A phenylalanine on a strand of the target, an ATP-dependent bacterial zinc protease, sits amid polar and charged neighbours. The binder facing it is an antibody Fv.

Target sequence: MGKGESVRPTVGWREWVSLPDIGIDRIKGKIDTGARTSALHAVDLHQYFDEGVLRIRFRVYPVQRDSTSHLTCDAEVIDERSVKISAGVAEVRPVIRTNLCLGASCWPIDLTLTDRASMGFRLLLGRRALQRRVLVDPSRSFLSLDPTS

Starting design: VH: DVQLQESGPSLVKPSQTLSLTCSVTGDSVSKGAWSWIRKFPGNRLEYMGYVLTPRLAYYNPSLKSRISITRDTSKNQYYLDLNSVTTEDTATYYCANGALDYWGQGTLVTVSA VL: DIVLTQSPATLSVTPGNSVSLSCRASQSVLNRLHWYQQKSHESPRLLIKAATTLVSGIPSRFSGSGSGTDFTLSINSVETEDFGMYFCQQYEYFPLTFGGGTKLEIK

Computed backbone of the complex, before any changes:
């Protein structure tokens, strides 16, 4: 790579990614440039202390439209965010930090967890996760290497 | 070793705010969660809540909007504020770390007219 | 809230004898249960963490067993310094909750 050049891969508006620190080897993510913060659909959210560290245990269904296969995940809770879900109504969501692998690269992202159903996507990747990492082509899909080859 | 020490008034009048300070040595209040617990007459212990970050605190639903737990990392202290107290809030108040393995000595607070 | 029920409420024992204290949870707390000793005018002292792990510096005559909903604190050969209150505490669910305690007293 030359000095002063940015090598950012082009990705589609949706991609196959992995979240290896929480054991998700393959999940479909929507590239959501309209959102600042990323979100993961997760159920059975359960916060607890382990040796003074706030942790959260949760379940994820990484295969779209499949409610029979799930993963139990566990991560440190680093923050919480209030997210507006309708006019005058907000939901408080826990935040975890975990590595996202997209294409040939992995880097840490902040990820809100919500048990509200998400249309078509378990994972939404916001601007904070993607800034300075990728260029988005909204007309294309699945441009990056599938993590399960 | 971690040491915690409560300080504040021993007598508070009903309807006032009970305010306590926990001074911490041997660890930083910026790391991990920091808790308040109280023990009522008759030996009942109640977990009151914790503070983890300025945006992340937990409060026992039994205390709801009456409680606030905050921290000051520059002084290495964290605080309990309990609003609108009644005689039922008379208890010994303890600060403790998030793992609840280090406790302060406790301070008795009496709520009385 | 998770209710922890300790029994007996009071246990009278002659020094040198062994005792067992019971703590039952209203639902499973896995192994996330602590045992504390509290003597008069002192703060609680952690004895056993995670149901079975003896805390460093606590005498080996103390032991913990159980998981899920049923837990036991055992004291082999009780000494005079062991008299006082004993509390169990769960940390699987918020709010954290404590048992009502068992008073260990001299017979």
């Amino acid at each position: 790579m030359g000095k002063g050049e940015s090598v950012r891969p082009t990705v589609g508006w949706r991609e196959w990614v992995s979240l290896p620190d929480i054991g998700i080897d393959r999940i479909k993510g929507k590239i959501d440039t309209g959102a600042r913060t990323s979100a993961l659909h997760a159920v059975d959210l359960h916060q607890y202390f382990d040796e003074g560290v706030l942790r959260i245990r949760f379940r994820v269904y990484p295969v779209q439209r499949d409610s029979t296969s799930h993963l139990t995940c566990d991560a440190e809770v680093i923050d919480e965010r209030s997210v507006k879900i309708s006019a005058g109504v907000a939901e408080v969501r826990p935040v975890i930090r975990t590595n996202l692998c997209l294409g040939a690269s992995c880097w840490p992202i902040d990820l809100t967890l919500t048990d509200r159903a998400s249309m078509g996507f378990r994972l939404l990747l916001g601007r904070r996760a993607l800034q300075r990492r990728v260029l988005v082509d909204p007309s294309r899909s699945f441009l990056s290497l599938d993590p399960t080859s | 070793d971690v040491q915690l020490q409560e300080s504040g008034p021993s007598l508070v009048k009903p309807s006032q705010t009970l305010s306590l300070t926990c001074s911490v040595t041997g660890d930083s209040v910026s790391k991990g969660a920091w808790s308040w617990i109280r023990k009522f007459p008759g030996n009942r212990l109640e977990y009151m809540g914790y503070v983890l970050t300025p945006r992340l605190a937990y409060y026992n639903p039994s205390l709801k909007s009456r409680i606030s737990i905050t921290r000051d990392t520059s002084k290495n202290q964290y605080y309990l504020d309990l609003n609108s107290v009644t005689t039922e809030d008379t208890a010994t108040y303890y600060c403790a770390n998030g793992a609840l393995d280090y406790w302060g000595q406790g301070t008795l607070v009496t709520v009385s007219a | 809230d998770i209710v922890l029920t300790q029994s007996p409420a009071t246990l009278s024992v002659t020094p040198g004898n062994s005792v067992s204290l019971s703590c039952r949870a209203s639902q499973s707390v896995l192994n996330r249960l602590h045992w504390y000793q509290q003597k008069s005018h002192e703060s609680p002292r952690l004895l056993i963490k995670a149901a079975t792990t003896l805390v460093s510096g606590i005498p080996s005559r103390f032991s913990g067993s159980g998981s899920g909903t049923d837990f036991t604190l055992s004291i082999n050969s009780v000494e005079t310094e062991d008299f006082g209150m004993y509390f169990c505490q769960q940390y699987e669910y918020f709010p954290l909750t404590f048992g009502g305690g068992t008073k260990l007293e001299i017979k």

Structures and binding changes here are a model's predictions, not experimental observations. Numbering is sequential along each chain. HC and LC mark the antibody's heavy and light chains, and residues without either label are the target's.

## Design 1: LC E92L

After LC E92L, in CDR-L3, predicted affinity for the target is much lower. LC Glu92 forms a salt bridge with Arg57 and hydrogen bonds with His46, including through its backbone. The variant yields no reliable pose, but leucine can supply neither the charge nor the side-chain hydrogen bond, which likely explains the loss. The starting design remains the running best.

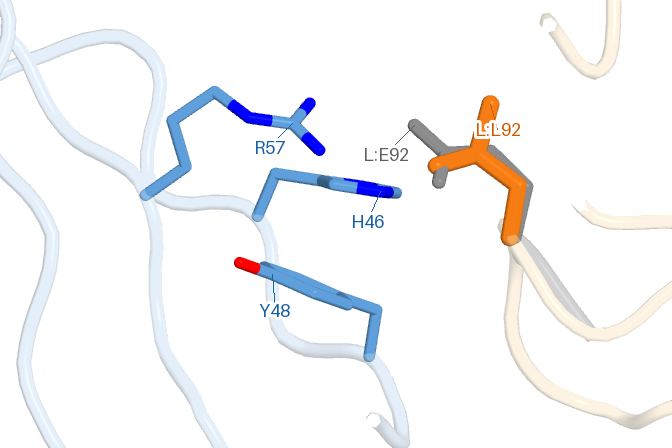
LC E92L, overlaid on the earlier pose near His46, Tyr48 and Arg57, with the old side chain gray, the new one orange and target residues blue. Each close-up shows one of several predicted models, with close polar atoms joined by dashes; the text follows the consensus of the predictions, so the two can differ.

## Design 2: LC L96I

With LC L96I, the binder is predicted to bind about as tightly. This CDR-L3 leucine only grazes Phe49, while isoleucine rests against it. The two are equally large and similarly hydrophobic, so the closer fit may add little. Leucine stays.

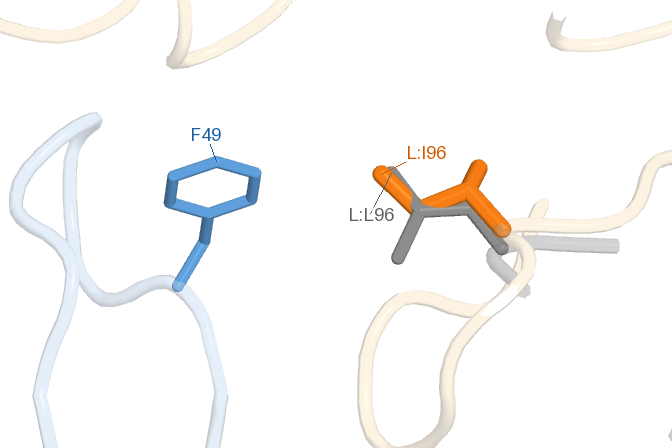
LC L96I beside Phe49.

## Design 3: HC Y50S

In silico, the HC Y50S variant's affinity is on par with the running best. HC Tyr50, in CDR-H2, lies against Phe49 and Leu54, whereas serine hardly reaches Phe49. HC Leu52 now meets Phe49, perhaps compensating, and HC Leu56 loses touch with Asp79. The change is not kept.

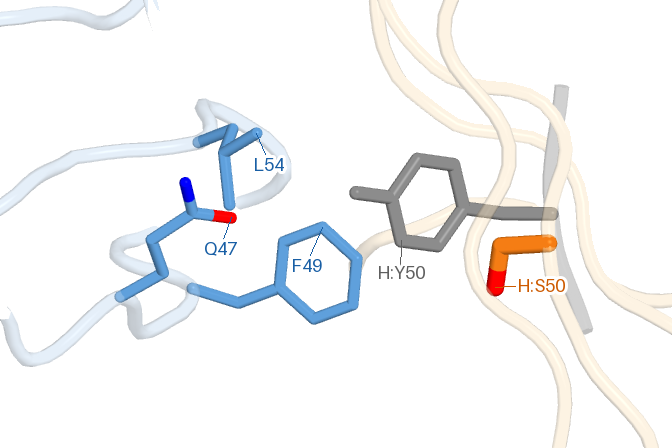
HC Y50S with Gln47, Phe49 and Leu54.

## Design 4: HC A33T

Once HC A33T is in place, the modelled binder holds the target about as before. Threonine preserves this CDR-H1 alanine's contact with Phe49 and adds a hydrogen bond to the Gly52 backbone. That bond may only repay the cost of taking the hydroxyl out of water. Alanine stays.

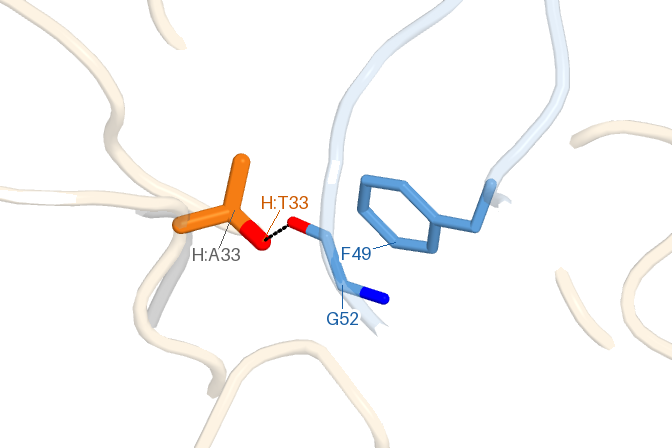
HC A33T near Phe49 and Gly52.

## Design 5: HC Y50F

Predicted binding, given HC Y50F, rises sharply. Phenylalanine meets Phe49 and Leu54 just as tyrosine does, so the contacts alone do not explain the gain. Plausibly, tyrosine's hydroxyl is costly to bury against these hydrophobic side chains. Serine would have escaped that cost but forfeited the ring, which fits its level result. This becomes the running best.

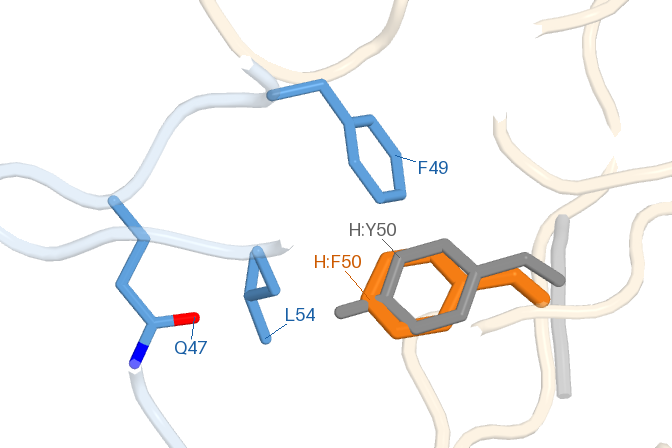
HC Y50F with Gln47, Phe49 and Leu54.

## Design 6: LC Y93A

After LC Y93A, computed affinity is lower. The CDR-L3 tyrosine leans on His46, while alanine only brushes His46 and Gln47. A methyl group probably offers too little surface to replace a ring against the histidine. Tyrosine is retained.

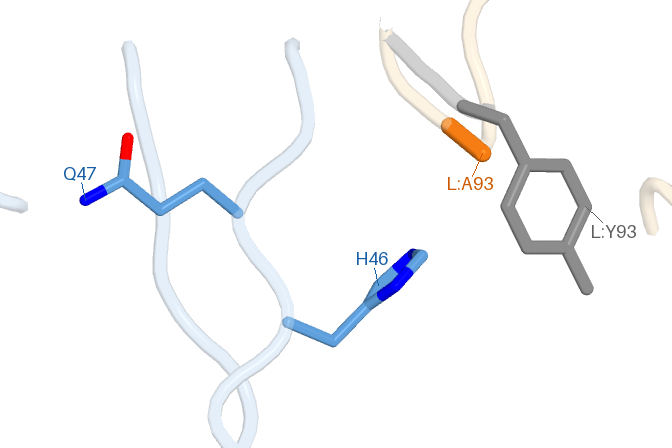
LC Y93A near His46 and Gln47.

## Design 7: LC F94Y

With LC F94Y, the binder appears in the model to bind far less tightly. LC Phe94, in CDR-L3, nestles among Gln47, Tyr48, Phe49 and Leu54. The tyrosine variant cannot be placed with confidence, so its contacts are unknown. The added hydroxyl may be crowded or lack a partner in this largely hydrophobic spot. The change is dropped.

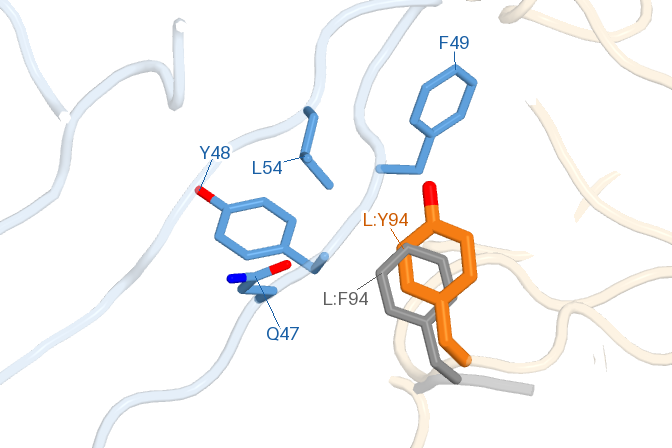
LC F94Y with Gln47, Tyr48, Phe49 and Leu54.

## Design 8: HC L56Y

In silico, the HC L56Y variant's affinity improves over the running best. The CDR-H2 leucine touches Leu54, Asp79 and Glu80. Tyrosine keeps these, extends to Val77 and hydrogen-bonds to Gln47. A broad ring with a polar tip seems to suit this mixed surface, where the hydroxyl finds a partner. The change joins HC Y50F in the running best.

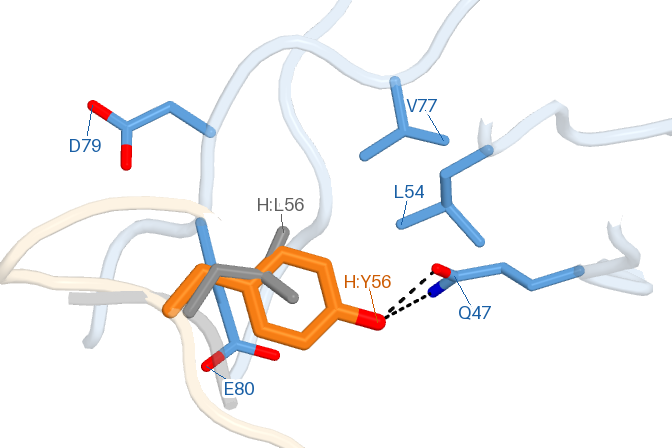
HC L56Y among Gln47, Leu54, Val77, Asp79 and Glu80.

## Design 9: HC Y56T

Once HC Y56T is made, the binder is expected to bind much more loosely. No dependable pose emerges. Threonine also carries a hydroxyl, but is probably too short to reach Gln47 or cover the surface from Leu54 to Glu80 as tyrosine does. Tyrosine stays.

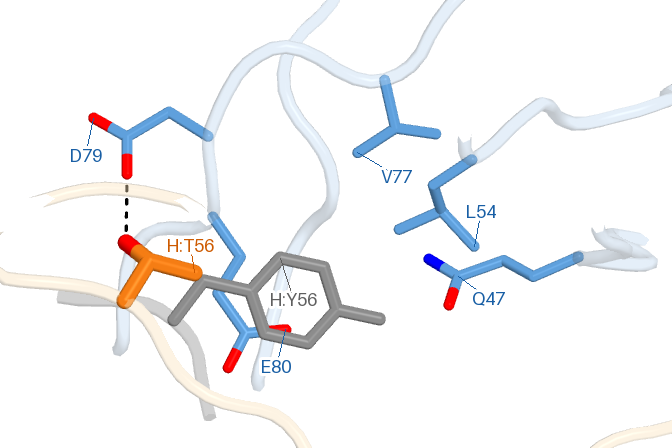
HC Y56T with Gln47, Leu54, Val77, Asp79 and Glu80.

## Design 10: HC L52H

Computed binding, given HC L52H, drops steeply. In the running best this CDR-H2 leucine sits against Val77, whereas histidine meets Leu54. HC Pro54 comes to touch Asp79, but HC Thr53 loses its hydrogen bond and packing there, and LC Arg32 loses a salt bridge with Asp50. The polar ring seems to fit poorly and unsettle contacts well beyond its own. Leucine is retained.

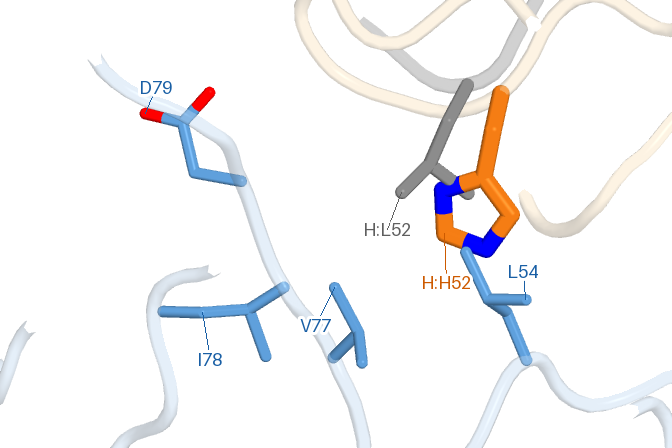
HC L52H near Leu54, Val77, Ile78 and Asp79.

## Design 11: LC Y91E

After LC Y91E, predicted affinity is higher. The CDR-L3 tyrosine simply rests on Phe49. Glutamate keeps that contact, touches Asp50 and hydrogen-bonds to the Glu51 backbone, while its own backbone bonds with that of Phe49. LC Arg32 also gains a hydrogen bond to the Phe49 backbone, and LC Lys49 packs against Glu51. This network apparently outweighs having a negative charge close to Asp50. The change is carried into the running best.

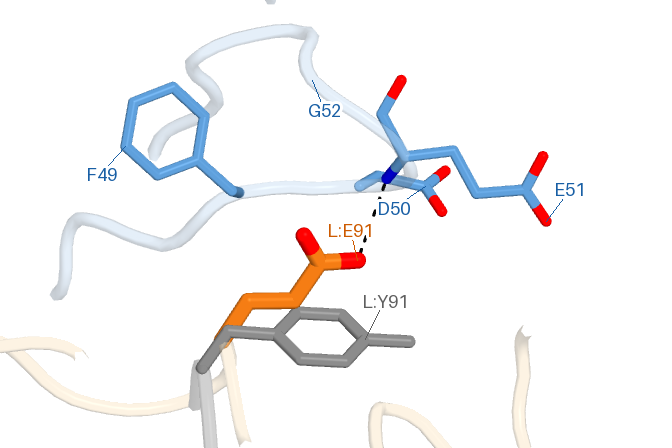
LC Y91E beside Phe49, Asp50, Glu51 and Gly52.

## Design 12: LC F94L

With LC F94L, the binder is modelled to bind about as tightly. Leucine holds on to Phe49 but gives up phenylalanine's contacts with Gln47, Tyr48 and Leu54. Together with the tyrosine result, this suggests that a nonpolar contact with Phe49 matters more here than an aromatic ring. Phenylalanine stays.

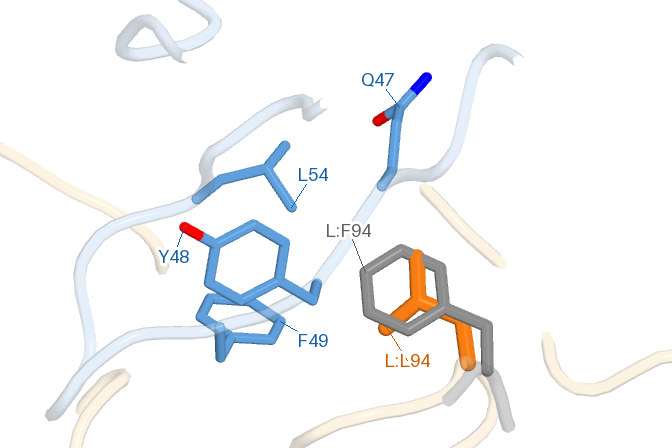
LC F94L with Gln47, Tyr48, Phe49 and Leu54.

## Design 13: HC V29I

In silico, the HC V29I variant's affinity roughly matches the running best. Neither side chain at this CDR-H1 position makes lasting contact with the target, so a conservative swap plausibly has little to act on. Elsewhere, HC Arg55 comes near the similarly charged Arg81, without evident effect. The change is not kept.

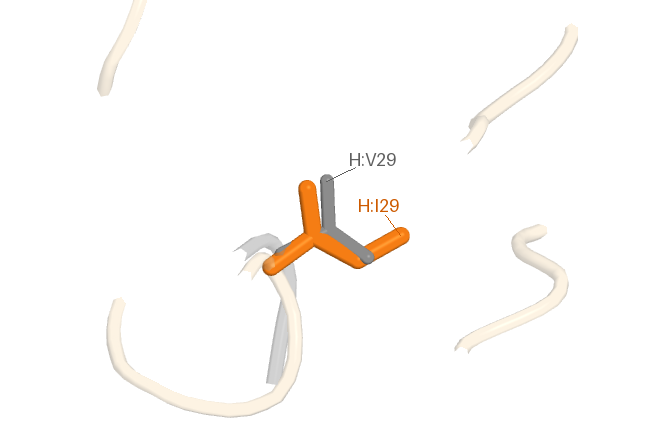
HC V29I, with no target residue close enough to be drawn.

## Design 14: HC G98M

Once HC G98M is introduced, the binder is predicted to bind more loosely. The CDR-H3 glycine only skims Gly52, while methionine presses against it, so the added contact does not account for the decline. The long side chain may crowd the target's loop, or the short CDR-H3 may need glycine's flexibility. Glycine stays.

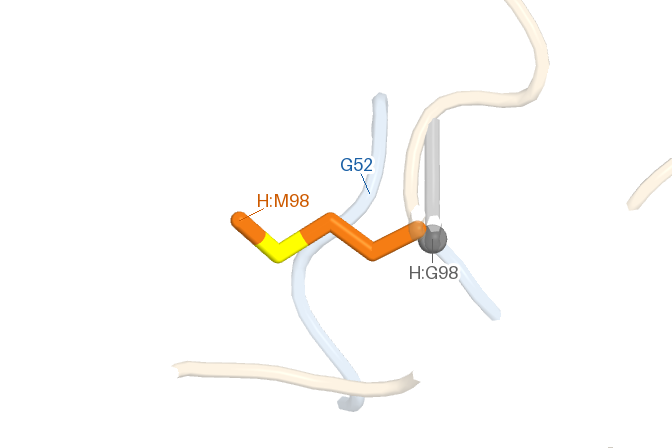
HC G98M beside Gly52.

## Design 15: LC L96F

Modelled binding, given LC L96F, drops. Leucine, which by now sits against Phe49, gives way to a ring that touches the same residue. However, LC Glu91 loses its hydrogen bond to the Glu51 backbone as well as its closeness to Asp50, and LC Phe94 parts from Tyr48. Since isoleucine is tolerated, the extra bulk probably displaces neighbours in CDR-L3. The change is dropped.

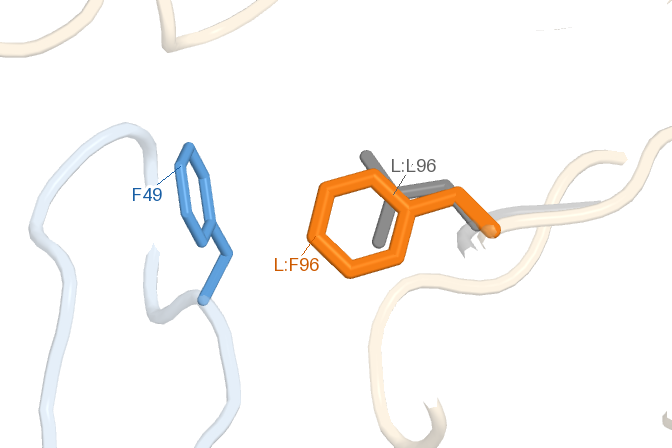
LC L96F beside Phe49.

## What the target wants

The best design overall is design 11, which carries HC Y50F, HC L56Y and LC Y91E. It is predicted to bind far more tightly than the starting design, and its modelled interface is confident.

Final design: VH: DVQLQESGPSLVKPSQTLSLTCSVTGDSVSKGAWSWIRKFPGNRLEYMGFVLTPRYAYYNPSLKSRISITRDTSKNQYYLDLNSVTTEDTATYYCANGALDYWGQGTLVTVSA VL: DIVLTQSPATLSVTPGNSVSLSCRASQSVLNRLHWYQQKSHESPRLLIKAATTLVSGIPSRFSGSGSGTDFTLSINSVETEDFGMYFCQQEEYFPLTFGGGTKLEIK

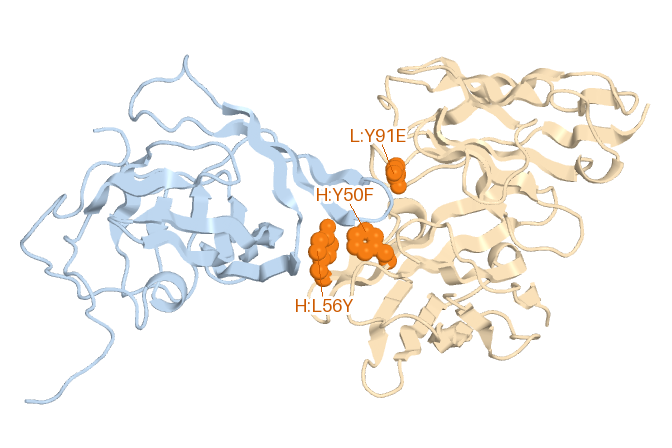
The whole final complex, with the target pale blue, the binder pale orange and side chains that differ from the start as orange spheres.

The predictions favor a close, nonpolar surround for Phe49 and Leu54: phenylalanine at HC 50, phenylalanine or leucine at LC 94, and leucine or isoleucine at LC 96. Alanine or threonine serves at HC 33.

Around that core, they favor polar groups with partners in reach. Glutamate at LC 92 pairs with Arg57 and His46, glutamate at LC 91 engages the backbone of Phe49 and Glu51, and tyrosine at HC 56 reaches Gln47 while covering Leu54 and Val77. Tyrosine at LC 93 lies against His46. The final model also links HC Thr53 and HC Arg55 to Asp79, and LC Lys49 to Glu51, though no design changes those binder positions.

The predictions argue against tyrosine at HC 50 or LC 94, histidine in place of HC Leu52, and added bulk at LC 96 or HC 98. They also disfavor trading LC Glu92 for a hydrophobic residue, or shrinking the tyrosines at HC 56 and LC 93.